Nanobody variants against polynucleotide kinase

A proline on a surface loop of polynucleotide kinase from Pseudomonadota lay at the center of the site studied here, its ring offering a small nonpolar surface to a nanobody binder. All structures and effects on binding described below came from computational prediction, and none was measured in a laboratory.

Target sequence: MTVVPCDLRLSPLNHTWVLDFDGTLVRHNGHKRGEDEWLPGALEFLRSIPEGDLVILLTAREETYRERTEAFIRAAGVRVDAVHFNVPMGERILINDTKPSGLTCAHAVAPTRDEGLEGLRIVIDP

Starting nanobody: QVQLQESGGGLVQAGGSLRLSCAASGFTFRISSLGWYRQAPGKEREFVATIRSGARTSYADSVKGRFTISRDNAKNTVYLQMNSLKPEDTAVYYCARATARDYDLEYYWGQGTQVTVSS

A model of the two together, with the target as the first chain:
């Protein structure tokens, strides 16, 4: 498998992170096996998110997995400000206007399932 | 009331060092992004360095390896350590806070401090 580098160029403003869970932060379907596992670079990424940023997790996991899922996240000591369970399995679509300054406020990053986030590079572009 | 007060500028010989400070008040410092910009006579203001609350930094190419931005959240202060100074670093240096106006990126500027590097 090949990890494709992705530069994410962001302003110095505080950001809102909307994150998938299975296949993006953890190996997919670990909750069904009772063995969740962080993907390469996922913890490093989450720990890099500063206090002023908002972290929202969207997961298609059913509510019956909430306690196990939240315990797994809590055990790693990382911050997630909100978790939405039972999200539909289809596309997740972000719509946000481009500002008069040229600031782009809608970004999307789509890593290959289970490859993790080691290829993601965040660049603060003033 | 937002305030940014720069200090530490002065006259220094080429190859020398200076450390600039920016004391901030009137906003939640620890979650804000702050930076340094400079303006030489007859030129446009240009980016020098920026730092986020999580210590992620970015530098202009012309200063990488010579300048270091840092912050002290207990003192609400941002610093710029300038080493290996060159005459082309001569400028007024401004502390700036990245903020938003009408939901768009904008900067609040300090008054500036003069740095003069003699050959």
């Amino acid at each position: 498998m090949t990890v494709v580098p992705c530069d994410l160029r962001l302003s110095p403003l505080n950001h809102t992170w909307v994150l998938d869970f299975d296949g993006t932060l953890v190996r997919h379907n670990g909750h069904k096996r009772g063995e969740d596992e962080w993907l390469p670079g996922a913890l490093e990424f989450l720990r890099s998110i500063p206090e002023g940023d908002l972290v929202i997790l969207l997961t298609a996991r059913e509510e019956t997995y909430r306690e196990r899922t939240e315990a797994f996240i809590r055990a790693a000591g990382v911050r997630v400000d909100a978790v939405h369970f039972n999200v539909p399995m289809g596309e997740r679509i972000l719509i946000n206007d481009t500002k008069p300054s040229g600031l782009t406020c809608a970004h999307a990053v789509a890593p290959t399932r289970d490859e993790g986030l080691e290829g993601l590079r965040i660049v603060i572009d003033p | 009331q937002v305030q940014l007060q720069e200090s530490g500028g002065g006259l220094v010989q080429a190859g020398g060092s200076l450390r600039l400070s920016c004391a901030a008040s009137g906003f939640t410092f620890r979650i804000s992004s702050l930076g340094w910009y400079r303006q030489a006579p007859g030129k446009e203001r240009e980016f020098v360095a920026t730092i986020r609350s999580g210590a992620r930094t970015s530098y202009a190419d012309s200063v990488k390896g010579r300048f270091t931005i840092s912050r002290d959240n207990a003192k609400n202060t941002v610093y710029l350590q300038m080493n290996s100074l060159k005459p082309e670093d001569t400028a007024v240096y401004y502390c700036a806070r990245a903020t938003a106006r009408d939901y768009d990126l904008e900067y609040y500027w300090g008054q500036g401090t003069q740095v003069t590097v003699s050959s």

Residues are numbered sequentially along each chain rather than by an antibody scheme. In the starting model, binder S33, A98, L105 and Y107 surrounded that proline, target P12. Of the nanobody's binding loops, CDR1 reached target N14, E51 and G52, CDR2 spanned target D53 and the strand carrying I122 and I124, and CDR3 extended to target K99 and S101. Each trial was made from, and compared with, the working design, meaning the best variant up to that point.

1. R52Y, in CDR2, left predicted binding essentially unchanged. The arginine had formed a salt bridge with target D53, hydrogen-bonded to N14 and H15, and rested against I124. The tyrosine instead hydrogen-bonded to target H15, D53 and the backbone of L13, with its ring also meeting P12 and P50. The new packing and hydrogen bonds may have roughly repaid the loss of the charge pair. The starting sequence remained the working design.

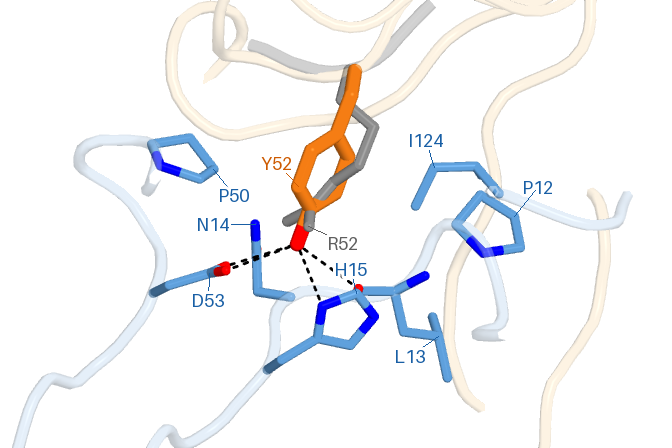
R52Y, with the old side chain in gray, the new one in orange, and target residues including N14, H15 and D53 in blue. Throughout, dashed lines are the polar contacts of just the one model drawn; the text counts only contacts that most of the models share.

2. Y107L, in CDR3, greatly reduced predicted binding. The tyrosine had lain against target P12, whereas the leucine variant could not be placed reliably on the target, so its contacts were unknown. Aromatic rings stack favorably on proline, and the loss of that flat face was a plausible cause. Y107 was retained.

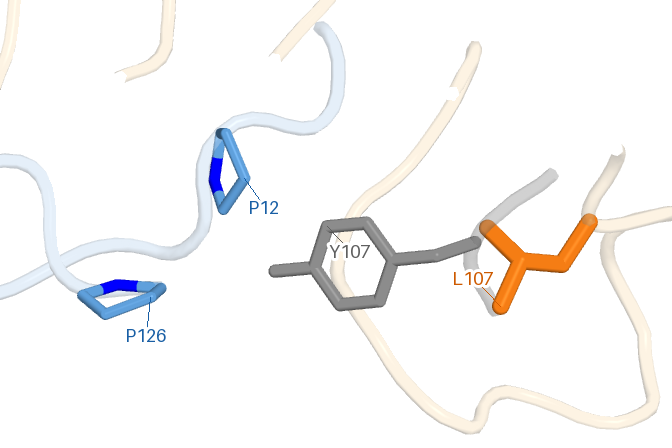
Y107L, shown with target P12 and P126.

3. With G54A, in CDR2, predicted binding improved. The glycine had only grazed target P50, and the alanine made no lasting contact of its own. Its neighbors changed, however: binder R52 and R56 now met target P50, and binder A55 met target S48, while R56 left target I124. Alanine allows fewer backbone conformations than glycine and may have favored a better-fitting loop shape. The mutation was carried forward.

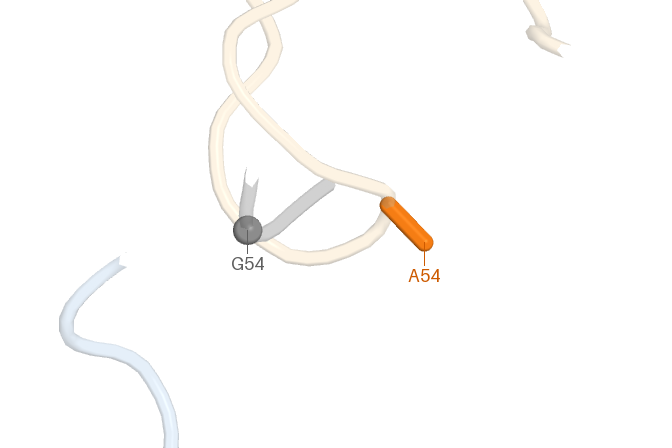
G54A, with the earlier binder superimposed on the new pose and no target residue near enough to draw.

4. T57I, also in CDR2, improved predicted binding. Neither side chain touched the target consistently, so the effect was presumably indirect. Nearby, binder R52 gained hydrogen bonds to the backbones of target L13 and E51 and settled against N14, giving up its bond to H15 and its contact with I124. The contacts did not reveal how isoleucine brought this about. The working design now carried G54A+T57I.

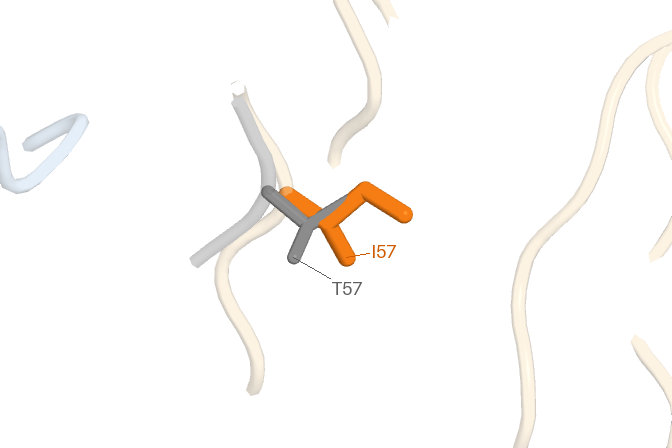
T57I, with no target residue close enough to be shown.

5. R52Y, now made alongside G54A+T57I, improved predicted binding and was kept. The tyrosine preserved the arginine's hydrogen bond to target N14 and its packing against N14 and P50, and it replaced the salt bridge to D53 with a hydrogen bond and close packing. The bonds to the target backbone at L13 and E51 disappeared, as did one from binder R56 to the backbone of target S48. Because the same mutation had been neutral in trial 1, its value appeared to depend on the surrounding loop.

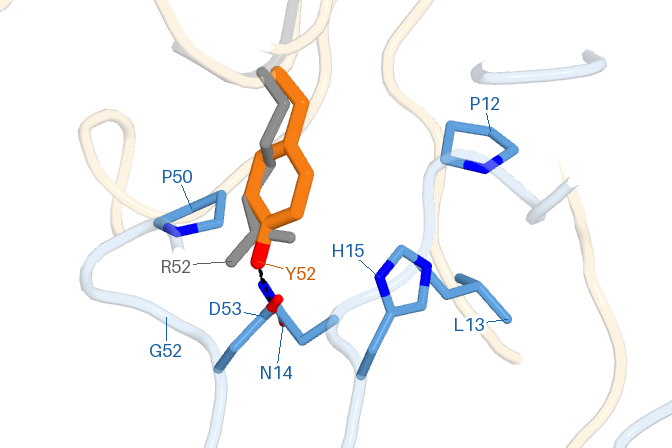
R52Y among target residues including N14, P50 and D53.

6. After I31D, in CDR1, predicted binding was sharply reduced. The isoleucine had covered target E51 and G52 while its backbone hydrogen-bonded to target N14. The aspartate variant gave no trustworthy bound arrangement. A likely reason was that it removed nonpolar surface and brought a negative charge near the acidic target E51. The mutation was dropped.

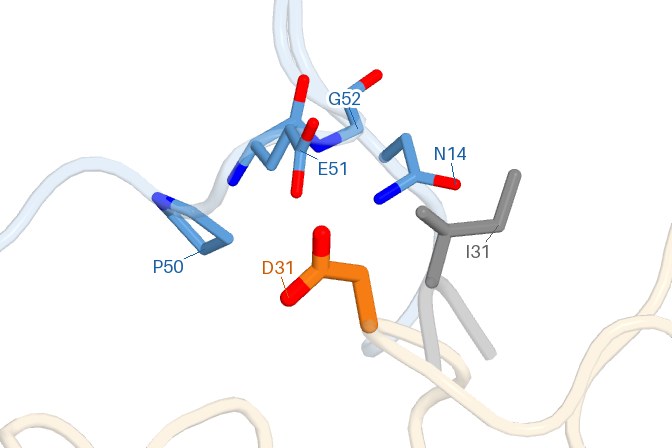
I31D beside target N14, P50, E51 and G52.

7. S33F, in CDR1, reduced predicted binding by a wide margin and was discarded. The serine had touched target P12 and hydrogen-bonded to its backbone. Phenylalanine reached further, contacting target P12, L13, P50 and I124, but had no hydroxyl for that bond. Binder Y52 also lost its hydrogen bonds to target N14 and D53. The added nonpolar contact apparently could not compensate for the disturbed polar network.

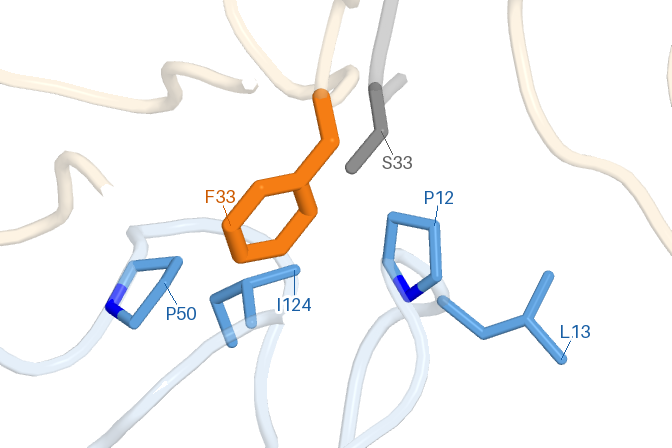
S33F with target P12, L13, P50 and I124.

8. T50M, in CDR2, made no appreciable difference to predicted binding. The threonine had leaned on target I124, whereas the longer methionine reached target P12. Binder S58 picked up packing against target I124, and binder R56 bonded to the backbone of target S48. The exchange seemed about even, and the working design kept T50.

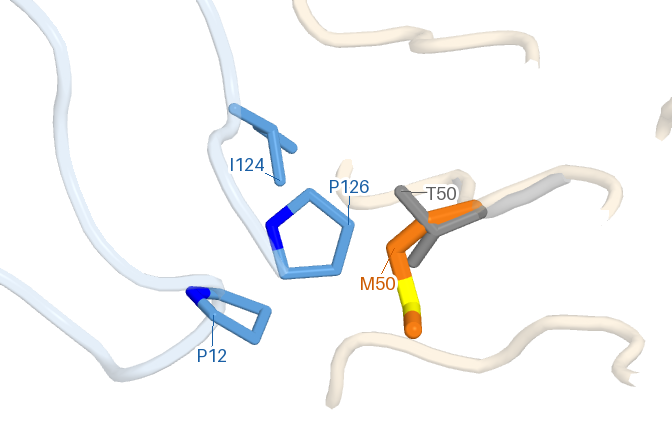
T50M near target P12, I124 and P126.

9. Y52H strongly reduced predicted binding. Like tyrosine, histidine hydrogen-bonded to target N14 and lay against N14 and P50, but it made no contact with D53. Binder S53 also lost touch with target P50, and binder R56 with target I124. Both arginine and tyrosine had engaged target D53, suggesting that this position needed a hydrogen-bond donor long enough to reach that carboxylate. Y52 stayed.

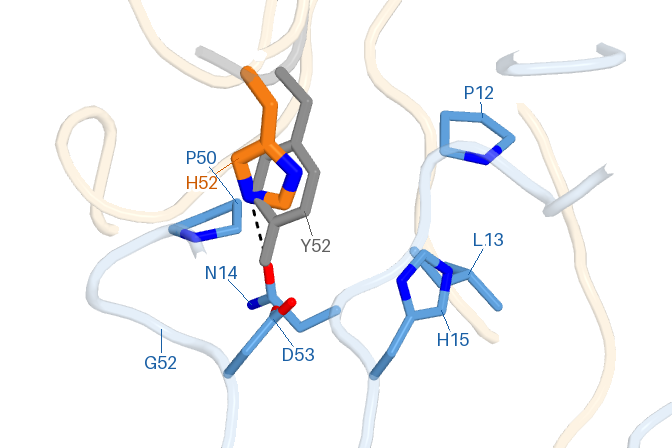
Y52H among target residues including N14, H15, P50 and D53.

10. With D104Q, in CDR3, predicted binding was greatly reduced. The aspartate had fitted against target K99 and S101, hydrogen-bonding to both the side chain and the backbone of S101. Glutamine kept only the backbone bond and shifted its packing to target P100. The shorter carboxylate probably matched this loop better, and its charge may have suited the nearby lysine. D104 was retained.

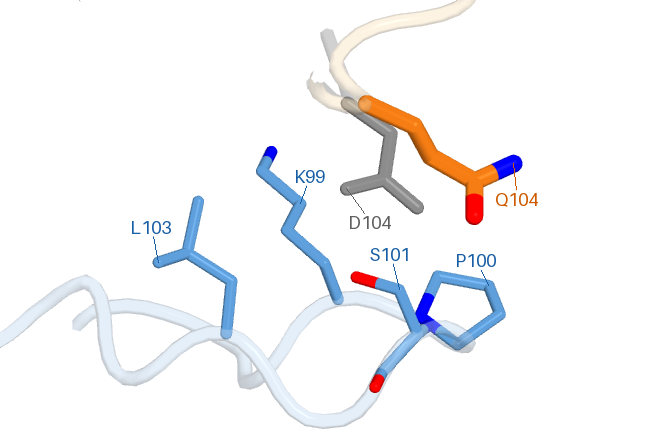
D104Q with target K99, P100, S101 and L103.

11. I31H reduced predicted binding and was not adopted. Histidine preserved both the backbone hydrogen bond to target N14 and the packing against target E51 and G52. The only contact lost lay elsewhere, in the packing of binder D104 against target S101, so the contacts offered little explanation. The more polar ring may simply have fitted less well than isoleucine.

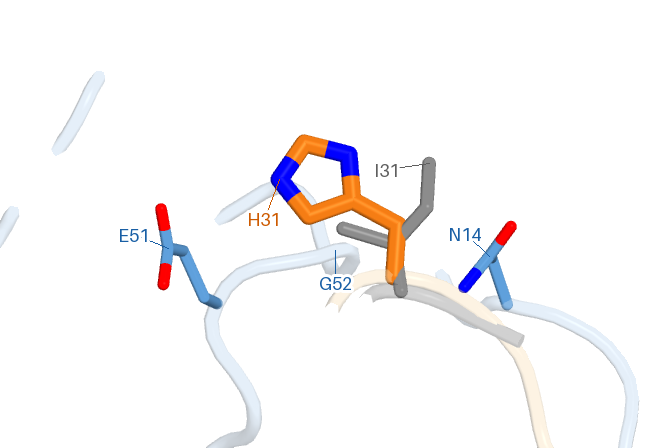
I31H beside target N14, E51 and G52.

12. I31N brought a large reduction in predicted binding. The backbone bond to target N14 and the contact with G52 survived, but the contact with E51 did not. Since asparagine is neutral, charge repulsion alone could not account for the results at this position. Together, the aspartate, histidine and asparagine variants suggested a need for nonpolar bulk against target E51. I31 remained.

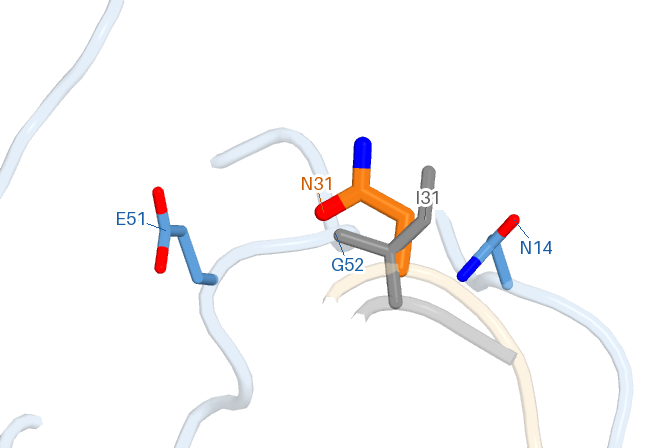
I31N, shown with target N14, E51 and G52.

13. A98D, in CDR3, severely reduced predicted binding. The alanine's methyl group had sat against target P12, but the aspartate found no stable partner and the nanobody shifted on the target. Binder S33 lost its bond to target P12, while binder R30 lost its salt bridge to target E51 and approached the like-charged target R79. A carboxylate was probably too large and too polar for the space beside the proline, and A98 was kept.

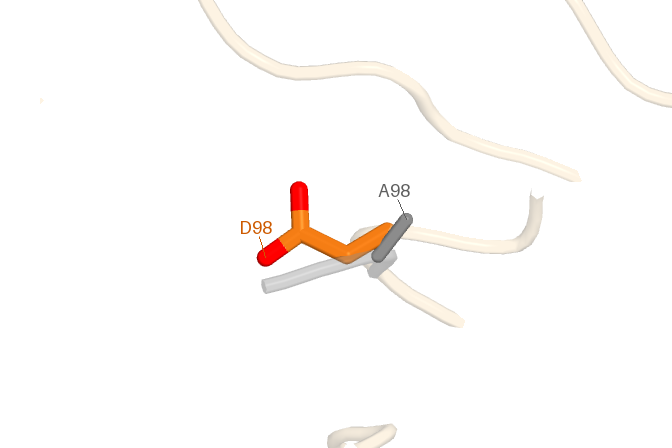
A98D, with the earlier binder superimposed on the new pose and no target residue near enough to draw.

14. Under Y103D, in CDR3, predicted binding was about the same. In the working design the tyrosine only brushed target K99, and the aspartate did no more, forming no salt bridge despite its opposite charge. This side chain seemed to contribute little to the interface. The working design was left as it was.

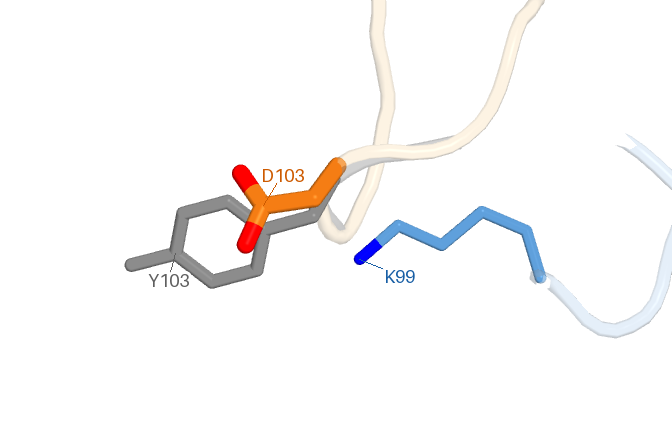
Y103D near target K99.

15. R56L, in CDR2, greatly reduced predicted binding. The arginine had hydrogen-bonded to target S48 and stretched across P50, I122 and I124. Leucine touched only target S48 and I122, without a hydrogen bond. Although some new contacts formed elsewhere, the bonds from binder S33 to target P12 and from binder Y52 to target N14 were lost. Arginine's combination of length and a polar tip appeared to matter, and it was retained.

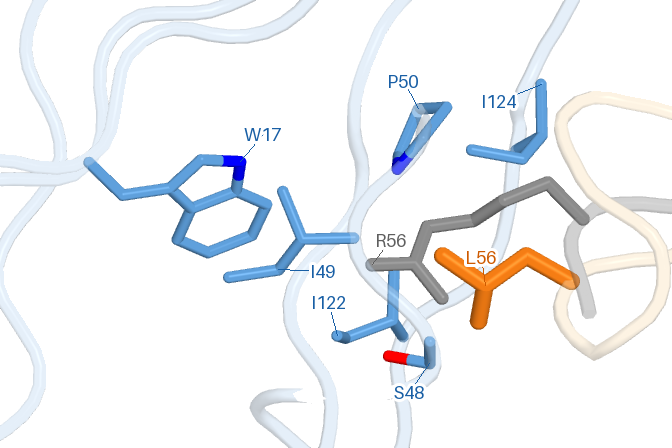
R56L among target residues including S48, P50, I122 and I124.

16. Y107S left predicted binding much reduced and was set aside. Whereas tyrosine had covered target P12, the serine variant yielded no dependable model of the complex. Neither a small hydroxyl-bearing side chain nor the nonpolar leucine of trial 2 had substituted for tyrosine, which pointed to the importance of its large aromatic ring.

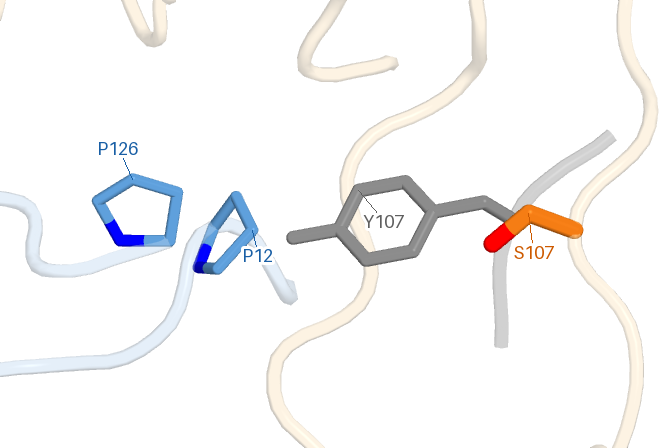
Y107S, shown with target P12 and P126.

17. S33V sharply reduced predicted binding. Valine still touched target P12 but could not make serine's hydrogen bond to its backbone. Binder I31 and Y52 both lost their bonds to target N14, and Y52 formed new ones to the backbones of target S11 and L13. As with phenylalanine, a larger side chain lacking a hydroxyl seemed to unsettle its neighbors. S33 stayed in place.

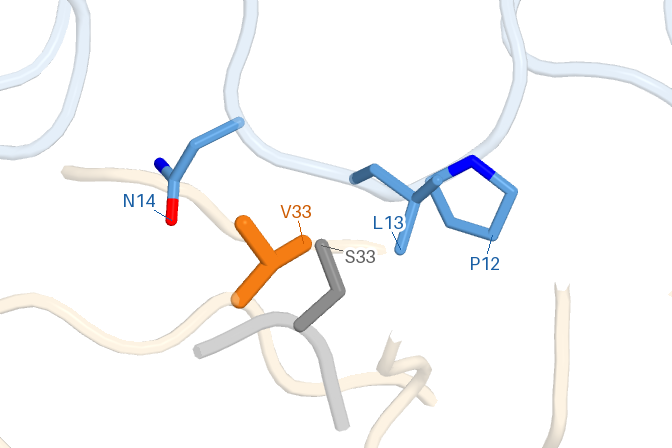
S33V with target P12, L13 and N14.

The best design of the series carried R52Y+G54A+T57I, all in CDR2. Its predicted binding was greatly improved over the start, and its interface was modelled with confidence.

Final nanobody: QVQLQESGGGLVQAGGSLRLSCAASGFTFRISSLGWYRQAPGKEREFVATIYSAARISYADSVKGRFTISRDNAKNTVYLQMNSLKPEDTAVYYCARATARDYDLEYYWGQGTQVTVSS

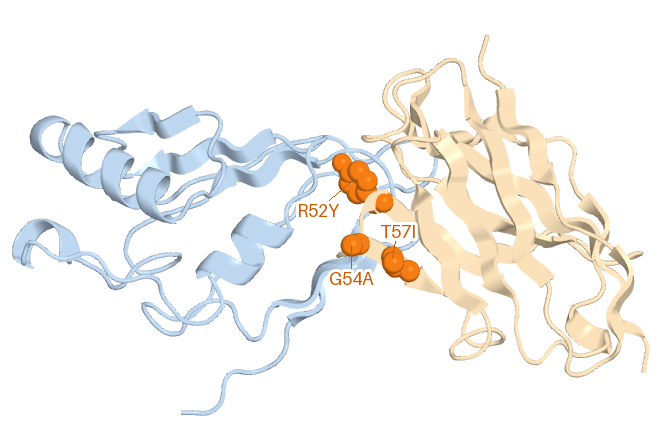
The whole final complex, with the target in pale blue, the binder in pale orange, and the side chains that differ from the start as orange spheres.

The predictions favored a binder that enclosed target P12 with an aromatic ring at position 107, a small nonpolar side chain at 98, and a serine at 33 bonded to the proline's backbone. Around this center, they favored a nonpolar isoleucine at 31 against target E51 and G52, a long arginine at 56 spanning target S48, P50, I122 and I124, and an aspartate at 104 bonded to target S101. Binder position 52 did best with a tyrosine linking target N14 and D53, an advantage seen only once A54 and I57 were present, although neither held a steady contact itself.

Binder positions 50 and 103 each tolerated the one replacement tried. The predictions disfavored acidic residues at 31 and 98, other polar residues at 31, larger nonpolar groups at 33, glutamine at 104, the shorter histidine at 52 and leucine at 56, and loss of the ring at 107.